# Recognition of a LytTR Domain by a Small Helical Protein: A Case Study in Side-Chain Replacement

The target was a LytTR family DNA-binding domain-containing protein from Flavobacterium; domains of this family are best known from bacterial transcription regulators. The binder was a minibinder of 70 residues.

Target sequence: MQINKNRKSFILCVKSYGDHRYIDSNEICYFQADNNSTDIHLKNGEMITAFKTLKHFETVLSNPFIRIHNSYIVNRNYISRIHTGNSLCYIKKTTIKLPFSKSYKANVDFIISEFANENYIET

Starting binder sequence: PNFFPNRNQSIEEQEAQLDAVDNPRAREARRIYRAAKAAGLSGRRLKRLLLMLVLIAMGVEVTVIPRPSQ

Computed backbone of the complex, before any changes:
Amino acid sequence: MQINKNRKSFILCVKSYGDHRYIDSNEICYFQADNNSTDIHLKNGEMITAFKTLKHFETVLSNPFIRIHNSYIVNRNYISRIHTGNSLCYIKKTTIKLPFSKSYKANVDFIISEFANENYIET
Amino acid sequence: PNFFPNRNQSIEEQEAQLDAVDNPRAREARRIYRAAKAAGLSGRRLKRLLLMLVLIAMGVEVTVIPRPSQ
Repeated sequence: MQINKNRKSFILCVKSYGDHRYIDSNEICYFQADNNSTDIHLKNGEMITAFKTLKHFETVLSNPFIRIHNSYIVNRNYISRIHTGNSLCYIKKTTIKLPFSKSYKANVDFIISEFANENYIET
Repeated sequence: PNFFPNRNQSIEEQEAQLDAVDNPRAREARRIYRAAKAAGLSGRRLKRLLLMLVLIAMGVEVTVIPRPSQ
């Protein structure tokens, strides 16, 4: 029997000027690169900008975060739809659509195979 | 006050964040920002510089804390 203890979540601690914010990984929808910084997009619509590259986050993040584009790491649990024809990944309960690229096709194919039911696949 | 910067804040909000930080990095960051403005940097390039200076001055650190097994 699997209980909450077996689920892989982590805490993202963001420290800024003596303030600390502890963000459960299940609150994070995706990461978006812009030059030398990364925007952390939370489920409540909040965004926090960190002075770390997306590559840094790729090396320290684990499931359910998967890189799908040079500019995006997505939380698999927030994907509502993958549209392969337009190379778009849709984010649950939002109008946000993240592009994915050929360079990350293997990662996107892996996501599709894990969600092998009609709810996660679009033509 | 919110000390967690983000890219979409206005220039005015980011300037206020930088002014609110009391440390040597913030003082240097403000000096750099004023010098850039005096040198004619403006628009998107100035906004990008300001965001970087705010992140540095606030010492924004991000750490992944795995769930301990102990």

All structures and binding outcomes below were computed, not measured, and any of them could be mistaken.

The site on the target combined three kinds of surface. One was a strand running from I11 to S16, whose exposed backbone could pair with a strand of the binder. Beside it lay a nonpolar area that included F10, L12, V14, F57 and V60. Farther along stood two acidic residues, D34 and D39, near M47 and T49.

The starting binder met this site with two segments. Its N-terminal loop placed F3 near Y17, F4 across V14, S16, D19, H20 and R21, and R7 in salt bridges with D34 and D39. Its C-terminal strand paired with the target through E61, T63 and I65, bonded backbone to backbone with K15, C13 and I11. Between these, V62 and V64 faced the nonpolar area. The end of a helix, including M52, L55 and M58, covered F51 and Y17.

Each mutant was built on the running best and compared with it. Its mutations were carried forward only if it was predicted to bind better.

## 1. Mutant F4Y

The binder's F4 lay in the N-terminal loop, with its ring against the target's V14, S16, D19, H20 and R21. The mutation F4Y kept the ring and added a hydroxyl group.

The verdict on F4Y was improved binding, by prediction, and the mutant became the running best. In the model, Y4 still packed against V14, S16, D19 and R21, and its side chain now hydrogen-bonded to D19 and to the backbone of V14. The likely reason is that the hydroxyl satisfied polar groups that phenylalanine had left without a partner, at no cost in aromatic surface.

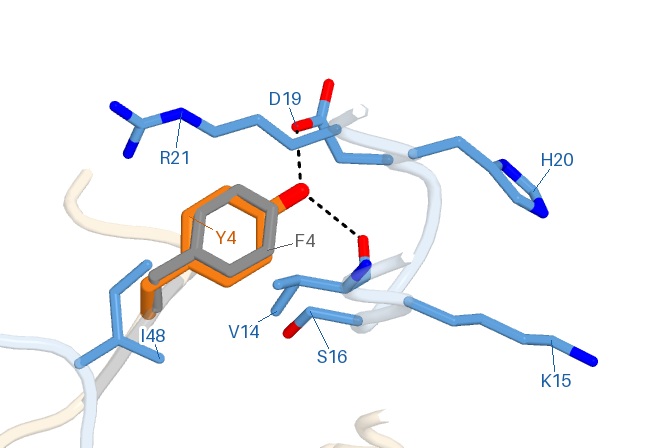
The F4Y mutation, with the old side chain in gray, the new one in orange and target residues including V14, S16, D19 and R21 in blue. In every panel, a dashed line is a polar contact in that particular model; the text goes by what most predictions agree on, which may be fewer bonds.

## 2. Mutant M58G, S69D

M58, at the end of the binder's third helix, made a backbone-to-backbone hydrogen bond with the target's Y17 and laid its side chain against the same residue. S69, near the C-terminus, had no lasting contact with the target. The mutations were M58G and S69D.

Incorporating M58G and S69D was predicted not to alter affinity appreciably, so neither was carried forward. G58 kept the backbone bond but had no side chain to cover Y17. The binder's P5 and Q17 moved against Y17 instead, which may have made up for the loss. D69 found no steady partner.

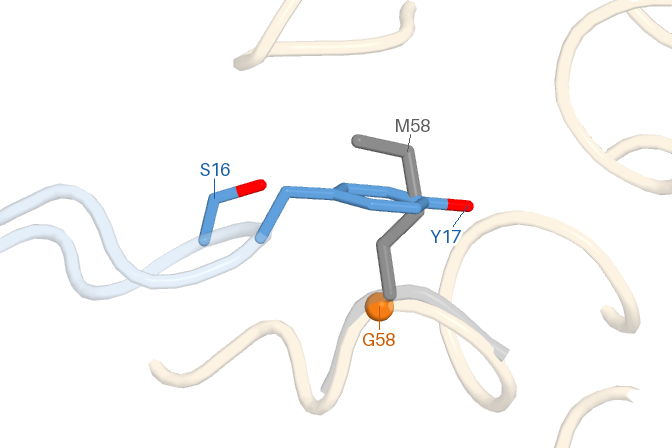
The M58G mutation beside the target's S16 and Y17.

## 3. Mutant F3M

F3 preceded the tyrosine at position 4. Its backbone hydrogen-bonded to the target's S16, and its ring rested against D19. The mutation F3M exchanged the ring for a flexible, unbranched nonpolar chain.

With F3M, the binder was predicted to grip the target about the same, and the running best kept F3. M3 retained the backbone bond to S16 but lost the contact with D19, while the binder's V60 came to rest against S16. The preserved bond probably mattered more here than the ring, since a backbone interaction depends little on the identity of the side chain.

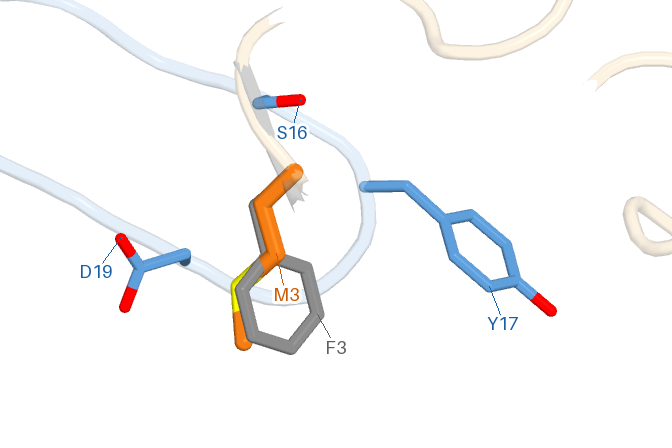
The F3M mutation near the target's S16, Y17 and D19.

## 4. Mutant N23S, M52R, A57G, R67P

Four mutations came together. N23 only grazed the target's Y17, M52 packed against F51, and A57 touched nothing on the target. R67, in the C-terminal tail, was the most engaged: it formed a salt bridge with D24, a backbone-to-backbone hydrogen bond with S9, and packing contacts with S9 and I11.

As for this fourfold mutant, it was predicted to bind the target better, and all four mutations entered the running best. R52 still covered F51, while S23 and G57 made no steady contact. P67 gave up the salt bridge and the backbone bond but packed against K8, S9 and F10, and the neighboring P66 also reached F10. Added nonpolar contact in the tail may have contributed, but this mutant could not show which mutation was responsible.

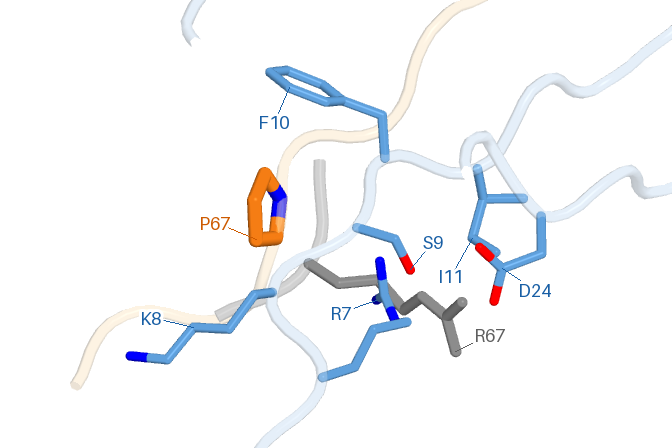
The R67P mutation, with target residues including K8, S9, F10 and D24.

## 5. Mutant Y4F, R48E, V64L, P67A

Y4 now hydrogen-bonded to D19 and to the backbone of V14, H20 and R21, besides its packing contacts. R48 was only lightly in touch with D34 and N35. V64 sat against F10, F57, V60 and L61, and P67 against K8, S9 and F10. The mutations were Y4F, R48E, V64L and P67A.

If the running best was edited in these four ways, it was expected to bind the target less strongly, so it was left unchanged. F4 recovered the ring contacts, including one with H20, but none of the side-chain hydrogen bonds. L64 exchanged F57 for L12, A67 lost K8, and P66 came away from F10. The loss of the tyrosine's hydroxyl is a plausible contributor, though four simultaneous changes prevent a firm assignment.

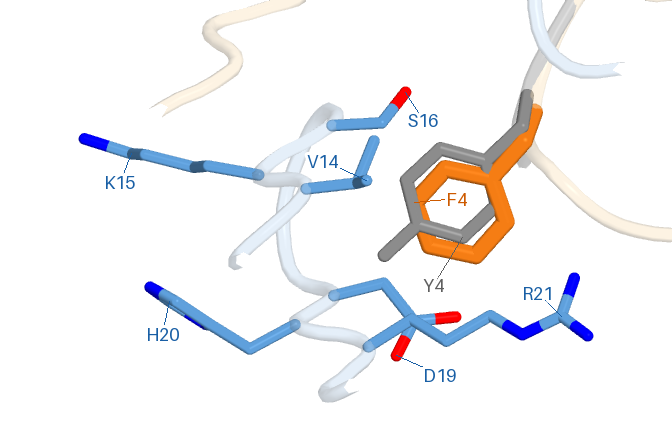
The Y4F mutation among target residues including V14, S16, D19 and R21.

## 6. Mutant R7M, V64L

R7 was the binder's main charged anchor. It formed salt bridges with the target's D34 and D39, its side chain hydrogen-bonded to S37, and its backbone hydrogen-bonded to T49. V64 kept its place against F10, F57, V60 and L61. The mutations were R7M and V64L.

The verdict on R7M with V64L was greatly reduced binding, as modelled, and neither was adopted. M7 packed against M47 and made none of the arginine's polar contacts. L64 touched F10, L12, F57 and L61, while nearby V62, I65 and P66 each lost a contact. An uncharged methionine cannot pair with two aspartates, which probably explains part of the loss; the share due to V64L is unknown.

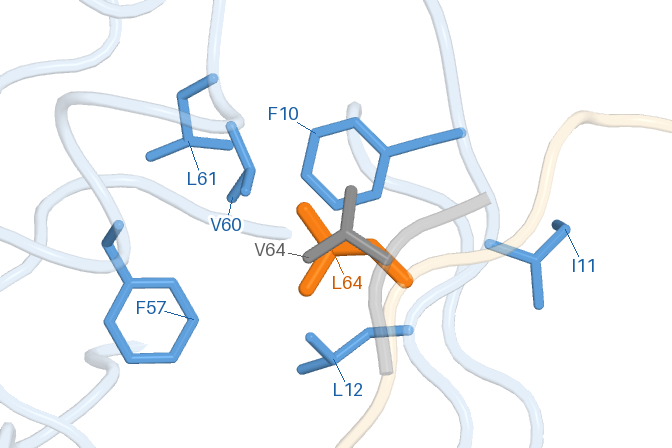
The V64L mutation against target residues including F10, L12, F57 and L61.

## 7. Mutant P5F, P67K

P5 made only a slight contact with T49, and P67 packed against K8, S9 and F10. The mutation P5F introduced a large ring into the N-terminal loop, and P67K a long, positively charged chain into the tail.

Incorporating P5F and P67K was predicted to reduce affinity severely, so both prolines stayed. The model did not settle on a dependable placement of this mutant, and no new contacts can be described. One possible factor is that K67 would have brought a positive charge close to the target's K8. The effect of P5F cannot be separated from it.

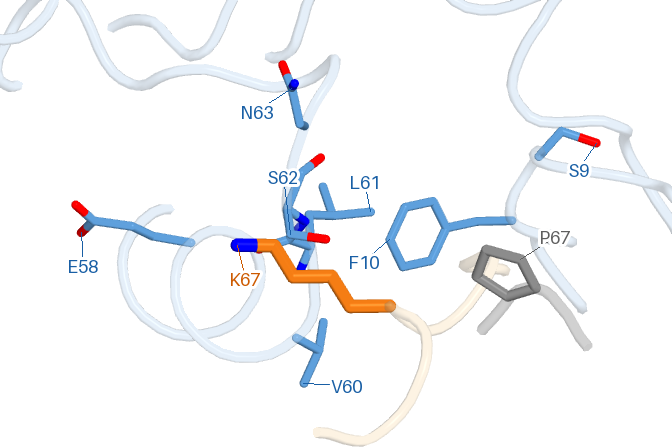
The P67K mutation, with the mutant laid onto the earlier design's pose, near target residues including S9, F10 and V60.

## 8. Mutant Y4K

The mutation Y4K came alone. It replaced the tyrosine that packed against V14, S16, D19 and R21 and hydrogen-bonded to D19 and to the backbone of V14, H20 and R21.

With Y4K, the binder was predicted to grip the target far worse, and Y4 was retained. K4 held no steady contact with the target, not even with the acidic D19. The disturbance spread: F3 lost its backbone bond to S16 and its contact with D19, and M58 drew away from Y17. Lysine offers no aromatic surface, and its positive charge was probably unwelcome so near R21.

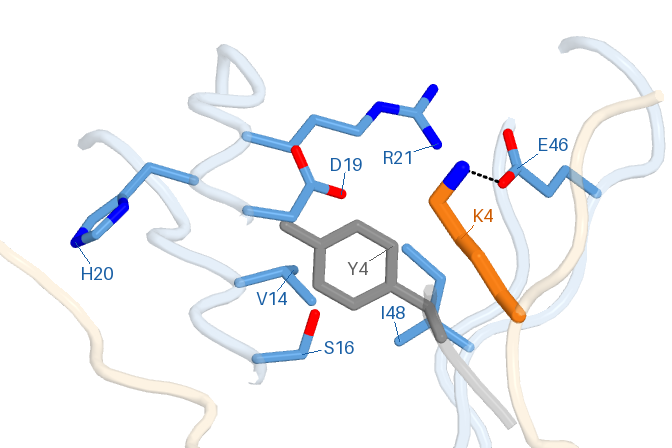
The Y4K mutation, with target residues including V14, S16, D19 and R21.

## 9. Mutant F3L, R48Y, R52K, L55I

F3 hydrogen-bonded through its backbone to S16 and packed against G18 and D19. R48 had slight contact with D34 and N35, R52 covered F51, and L55 lay against T49 and F51. The mutations were F3L, R48Y, R52K and L55I.

As for this mutant, it was predicted to bind the target about as well as before, and the running best did not change. L3 preserved the backbone bond to S16, Y48 packed against N35, and K52 still covered F51. I55 kept T49 but not F51. Most of the replacements were conservative, which may be why the computed effect was small, although opposing effects could also have canceled.

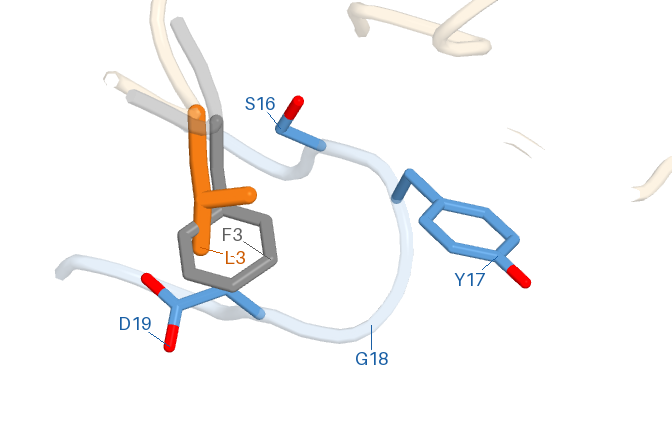
The F3L mutation near the target's S16, Y17, G18 and D19.

## 10. Mutant Y4F, P5I, V21P, M58L

Y4 had its usual packing and hydrogen bonds around V14, D19 and R21. P5 lightly met T49, V21 packed against Y17, and M58 both bonded to Y17 through its backbone and covered it. The mutations were Y4F, P5I, V21P and M58L.

If the running best was edited in these four ways, it was expected to bind the target much less strongly, and none was accepted. The model gave no trustworthy arrangement of the complex, so the contacts explain little. Y4F removed a hydroxyl that had been hydrogen-bonded, but the large loss cannot be charged to that mutation alone.

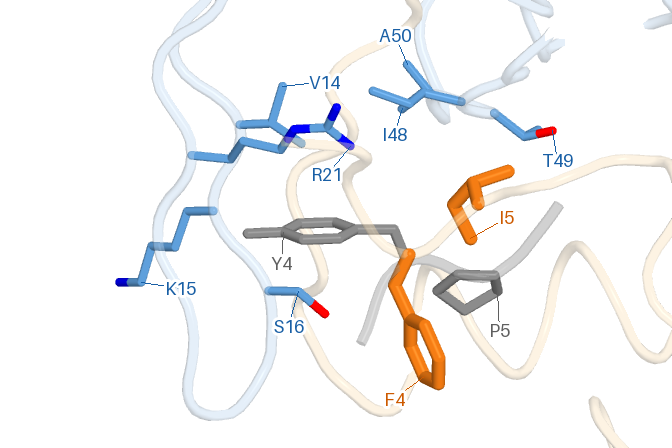
The Y4F and P5I mutations, with the mutant laid onto the earlier design's pose, near target residues including V14, R21 and T49.

## 11. Mutant V60L

V60, just before the binder's C-terminal strand, was in light contact with K15, S16 and T49. The mutation V60L, made alone, lengthened a nonpolar side chain.

The verdict on V60L was reduced binding, again a prediction, and V60 remained. L60 reached slightly more of the target, adding faint contacts with V14 and A50. Meanwhile, V64 lost F57 and L61, and P66 lost F10. The extra bulk may have disturbed better contacts farther along the strand.

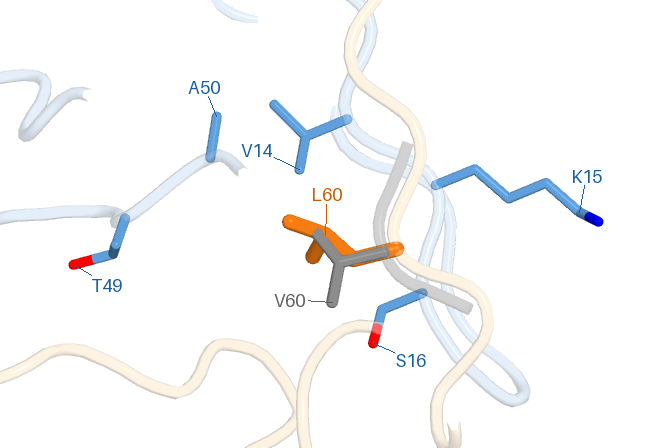
The V60L mutation beside target residues including K15, S16 and T49.

## 12. Mutant N6Q

N6, in the N-terminal loop, packed against the target's M47. The mutation N6Q kept the amide group but set it on a longer chain.

Incorporating N6Q was predicted to reduce affinity, and the running best kept N6. The side chain of Q6 hydrogen-bonded to the backbone of M47 but no longer packed against that residue. The longer, more flexible chain may have fitted less well; the new hydrogen bond evidently did not compensate in the prediction.

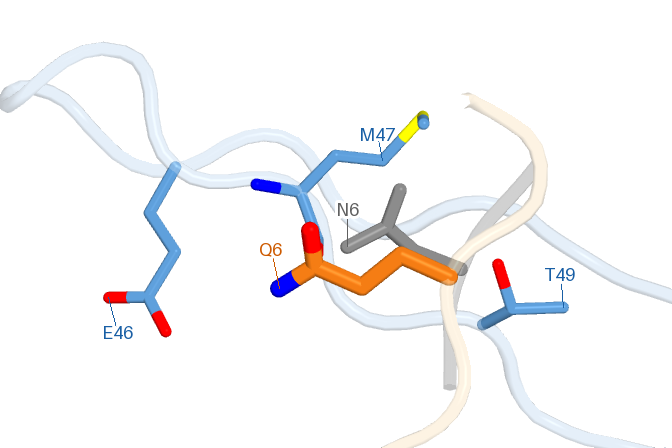
The N6Q mutation near the target's E46, M47 and T49.

## 13. Mutant V62I

V62 packed against L12, V14, A50 and F57, and its backbone hydrogen-bonded to K52. The mutation V62I added one carbon to the side chain.

With V62I, the binder was predicted to grip the target about the same, so V62 stayed. I62 kept all four packing contacts but lost the backbone bond to K52, and V64 lost its contact with L61. Isoleucine resembles valine in shape and polarity, which probably explains the small effect.

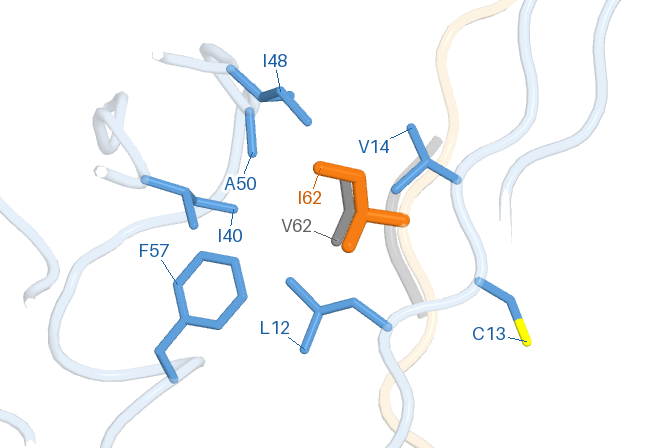
The V62I mutation among target residues including L12, V14, A50 and F57.

## 14. Mutant Q14L, P24E

Q14, in the first helix, and P24, in the second, had no steady contact with the target. The mutations Q14L and P24E therefore altered residues outside the interface.

As for this double mutant, it was predicted to bind the target better, and both mutations were carried forward. L14 and E24 still touched nothing on the target, and the interface even lost two contacts with T49, one from the backbone of R7 and one from L55. The contacts do not explain the gain. An effect on the binder's own fold is possible but was not shown.

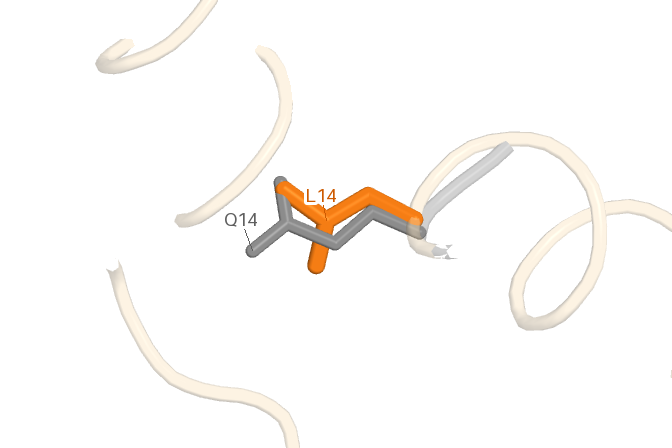
The Q14L mutation, which had no target residue close enough to be drawn.

## 15. Mutant V60T

V60 now packed against S16. The mutation V60T, made alone, kept a branched side chain of similar size but introduced a hydroxyl group.

If V60T was introduced, the binder was expected to bind the target less strongly, and the mutation was dropped. T60 still packed against S16 and also hydrogen-bonded to it. F3 exchanged G18 for Y17, and the backbone of D22 gained a bond to Y17. These contacts look no poorer than before, so they do not account for the predicted loss.

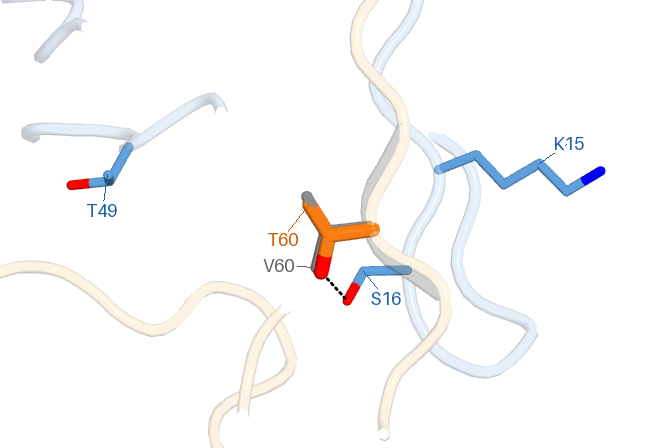
The V60T mutation near the target's K15, S16 and T49.

## 16. Mutant Y4H, I65F

Y4 packed against V14, S16, D19 and R21 and hydrogen-bonded to D19. I65, in the paired strand, bonded backbone to backbone with I11, formed another backbone bond to R7, and packed against C13. The mutations were Y4H and I65F.

The verdict on Y4H with I65F was severely reduced binding, according to the model, and the running best stood. H4 kept the hydrogen bond to D19 but packed only against V14 and R21. F65 kept its pairing with I11 but lost R7 and C13. The smaller ring of histidine and the larger side chain of phenylalanine may both have fitted poorly, and their effects cannot be separated.

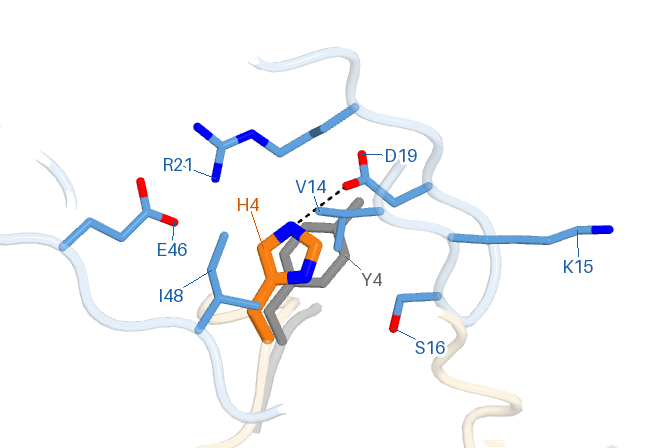
The Y4H mutation with target residues including V14, S16, D19 and R21.

## 17. Mutant V62Y

V62 again rested against L12, V14, A50 and F57, with its backbone hydrogen-bonded to K52. The mutation V62Y, made alone, put a large ring with a hydroxyl group in place of the small nonpolar side chain.

Incorporating V62Y was predicted to reduce affinity greatly, and V62 was kept. Y62 packed against L12, V14, I48 and A50, and its side chain hydrogen-bonded to the backbone of T49. It lost F57 and the bond to K52, and V64 also lost F57. New hydrogen bonds from Y4 and R7 did not rescue the prediction. The ring was probably too large for the space valine had filled.

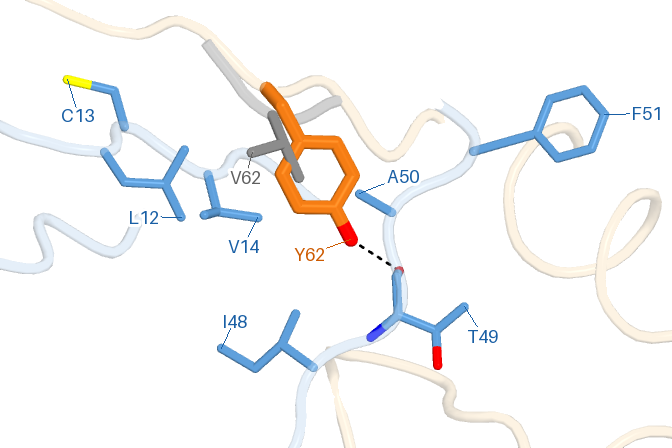
The V62Y mutation near target residues including L12, V14, T49 and A50.

## 18. Mutant Q9M, P67R

Q9 had no steady contact with the target, whereas P67 packed against K8, S9 and F10. The mutation Q9M made a loop residue nonpolar, and P67R restored the arginine of the starting design.

With Q9M and P67R, the binder was predicted to grip the target worse, and neither was adopted. R67 regained its salt bridge with D24 and its backbone pairing with S9, and it packed against S9, F10 and I11. However, P66 lost F10 and its backbone bond to R7, and P68 lost K5. Those losses in the tail may have outweighed the salt bridge, though a contribution from Q9M cannot be excluded.

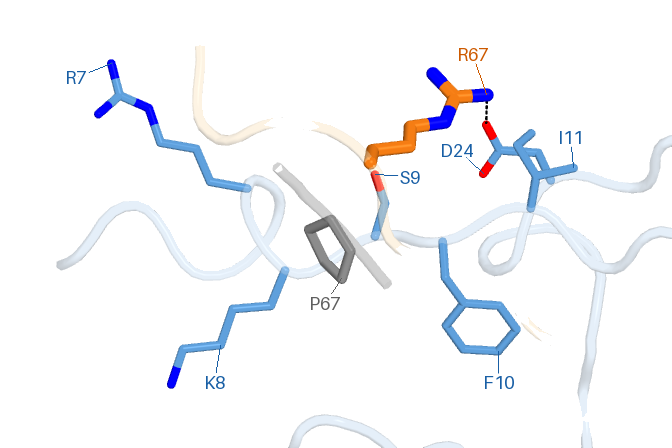
The P67R mutation, with target residues including K8, S9, F10 and D24.

## 19. Mutant Y4F, P5G, R7W, G59P

Y4 packed against V14, S16, D19 and R21 and hydrogen-bonded to D19. P5 had slight contact with T49, and G59 with K15 and S16. R7 held D34 and D39 in salt bridges and hydrogen-bonded to Q32. The mutations were Y4F, P5G, R7W and G59P.

As for this fourfold mutant, it was predicted to bind the target far worse, and the running best was unchanged. No reliable placement emerged from the model. Tryptophan has no positive charge to offer two aspartates, so R7W may have contributed, but the other three mutations cloud the result.

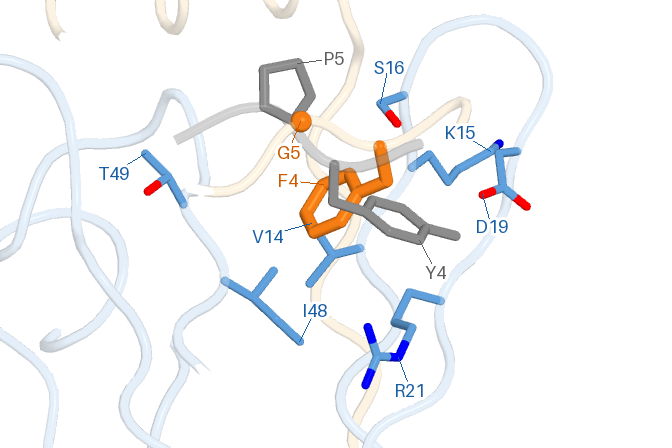
The Y4F and P5G mutations near target residues including V14, D19, R21 and T49.

## The final design

The best design was the mutant reached with Q14L and P24E. It also carried F4Y, N23S, M52R, A57G and R67P, and was predicted to bind far better than the starting design.

Final binder sequence: PNFYPNRNQSIEELEAQLDAVDSERAREARRIYRAAKAAGLSGRRLKRLLLRLVLIGMGVEVTVIPPPSQ

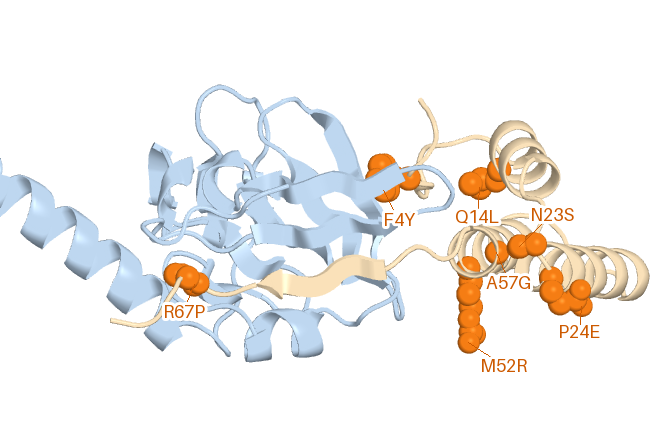
The whole final complex, with the target in pale blue, the binder in pale orange and the side chains that differ from the start as orange spheres.

## What this target wants from a binder

The predictions favor a binder that joins an aromatic and charged loop to a strand with small nonpolar side chains.

At position 4, they favor tyrosine, which combines a ring for V14 and R21 with a hydroxyl group for D19. Phenylalanine was the weaker choice in the one direct comparison, and lysine was much worse. Histidine also appeared in a poor mutant, but alongside I65F. At position 7, arginine suits the acidic pair D34 and D39. Both mutants that lacked it fared far worse, though each carried other mutations.

In the strand, position 62 calls for a compact nonpolar side chain facing L12, V14, A50 and F57: valine and isoleucine were predicted to be about equal, and tyrosine much worse. Position 60 favored valine over both leucine and threonine, so neither added length nor added polarity helped there. Leucine at position 64 appeared only in poorer mutants, always in company, so its own effect remains open.

Position 3 was more tolerant. Methionine matched phenylalanine, and leucine did so within a larger set of mutations, with the backbone bond to S16 kept each time. At position 6, asparagine was preferred to glutamine beside M47. In the tail, proline at position 67 is favored near K8, S9 and F10, with some doubt because its replacements were never tested alone.

The predictions advise against removing the charge at position 7, placing a positive charge at position 4, or forcing a large ring into position 62. They also caution against judging a mutation by its new hydrogen bonds alone: N6Q, V60T and V62Y each gained one and were still predicted to bind worse. Finally, Q14L and P24E suggest that residues away from the interface deserve attention, even when the contacts cannot say why.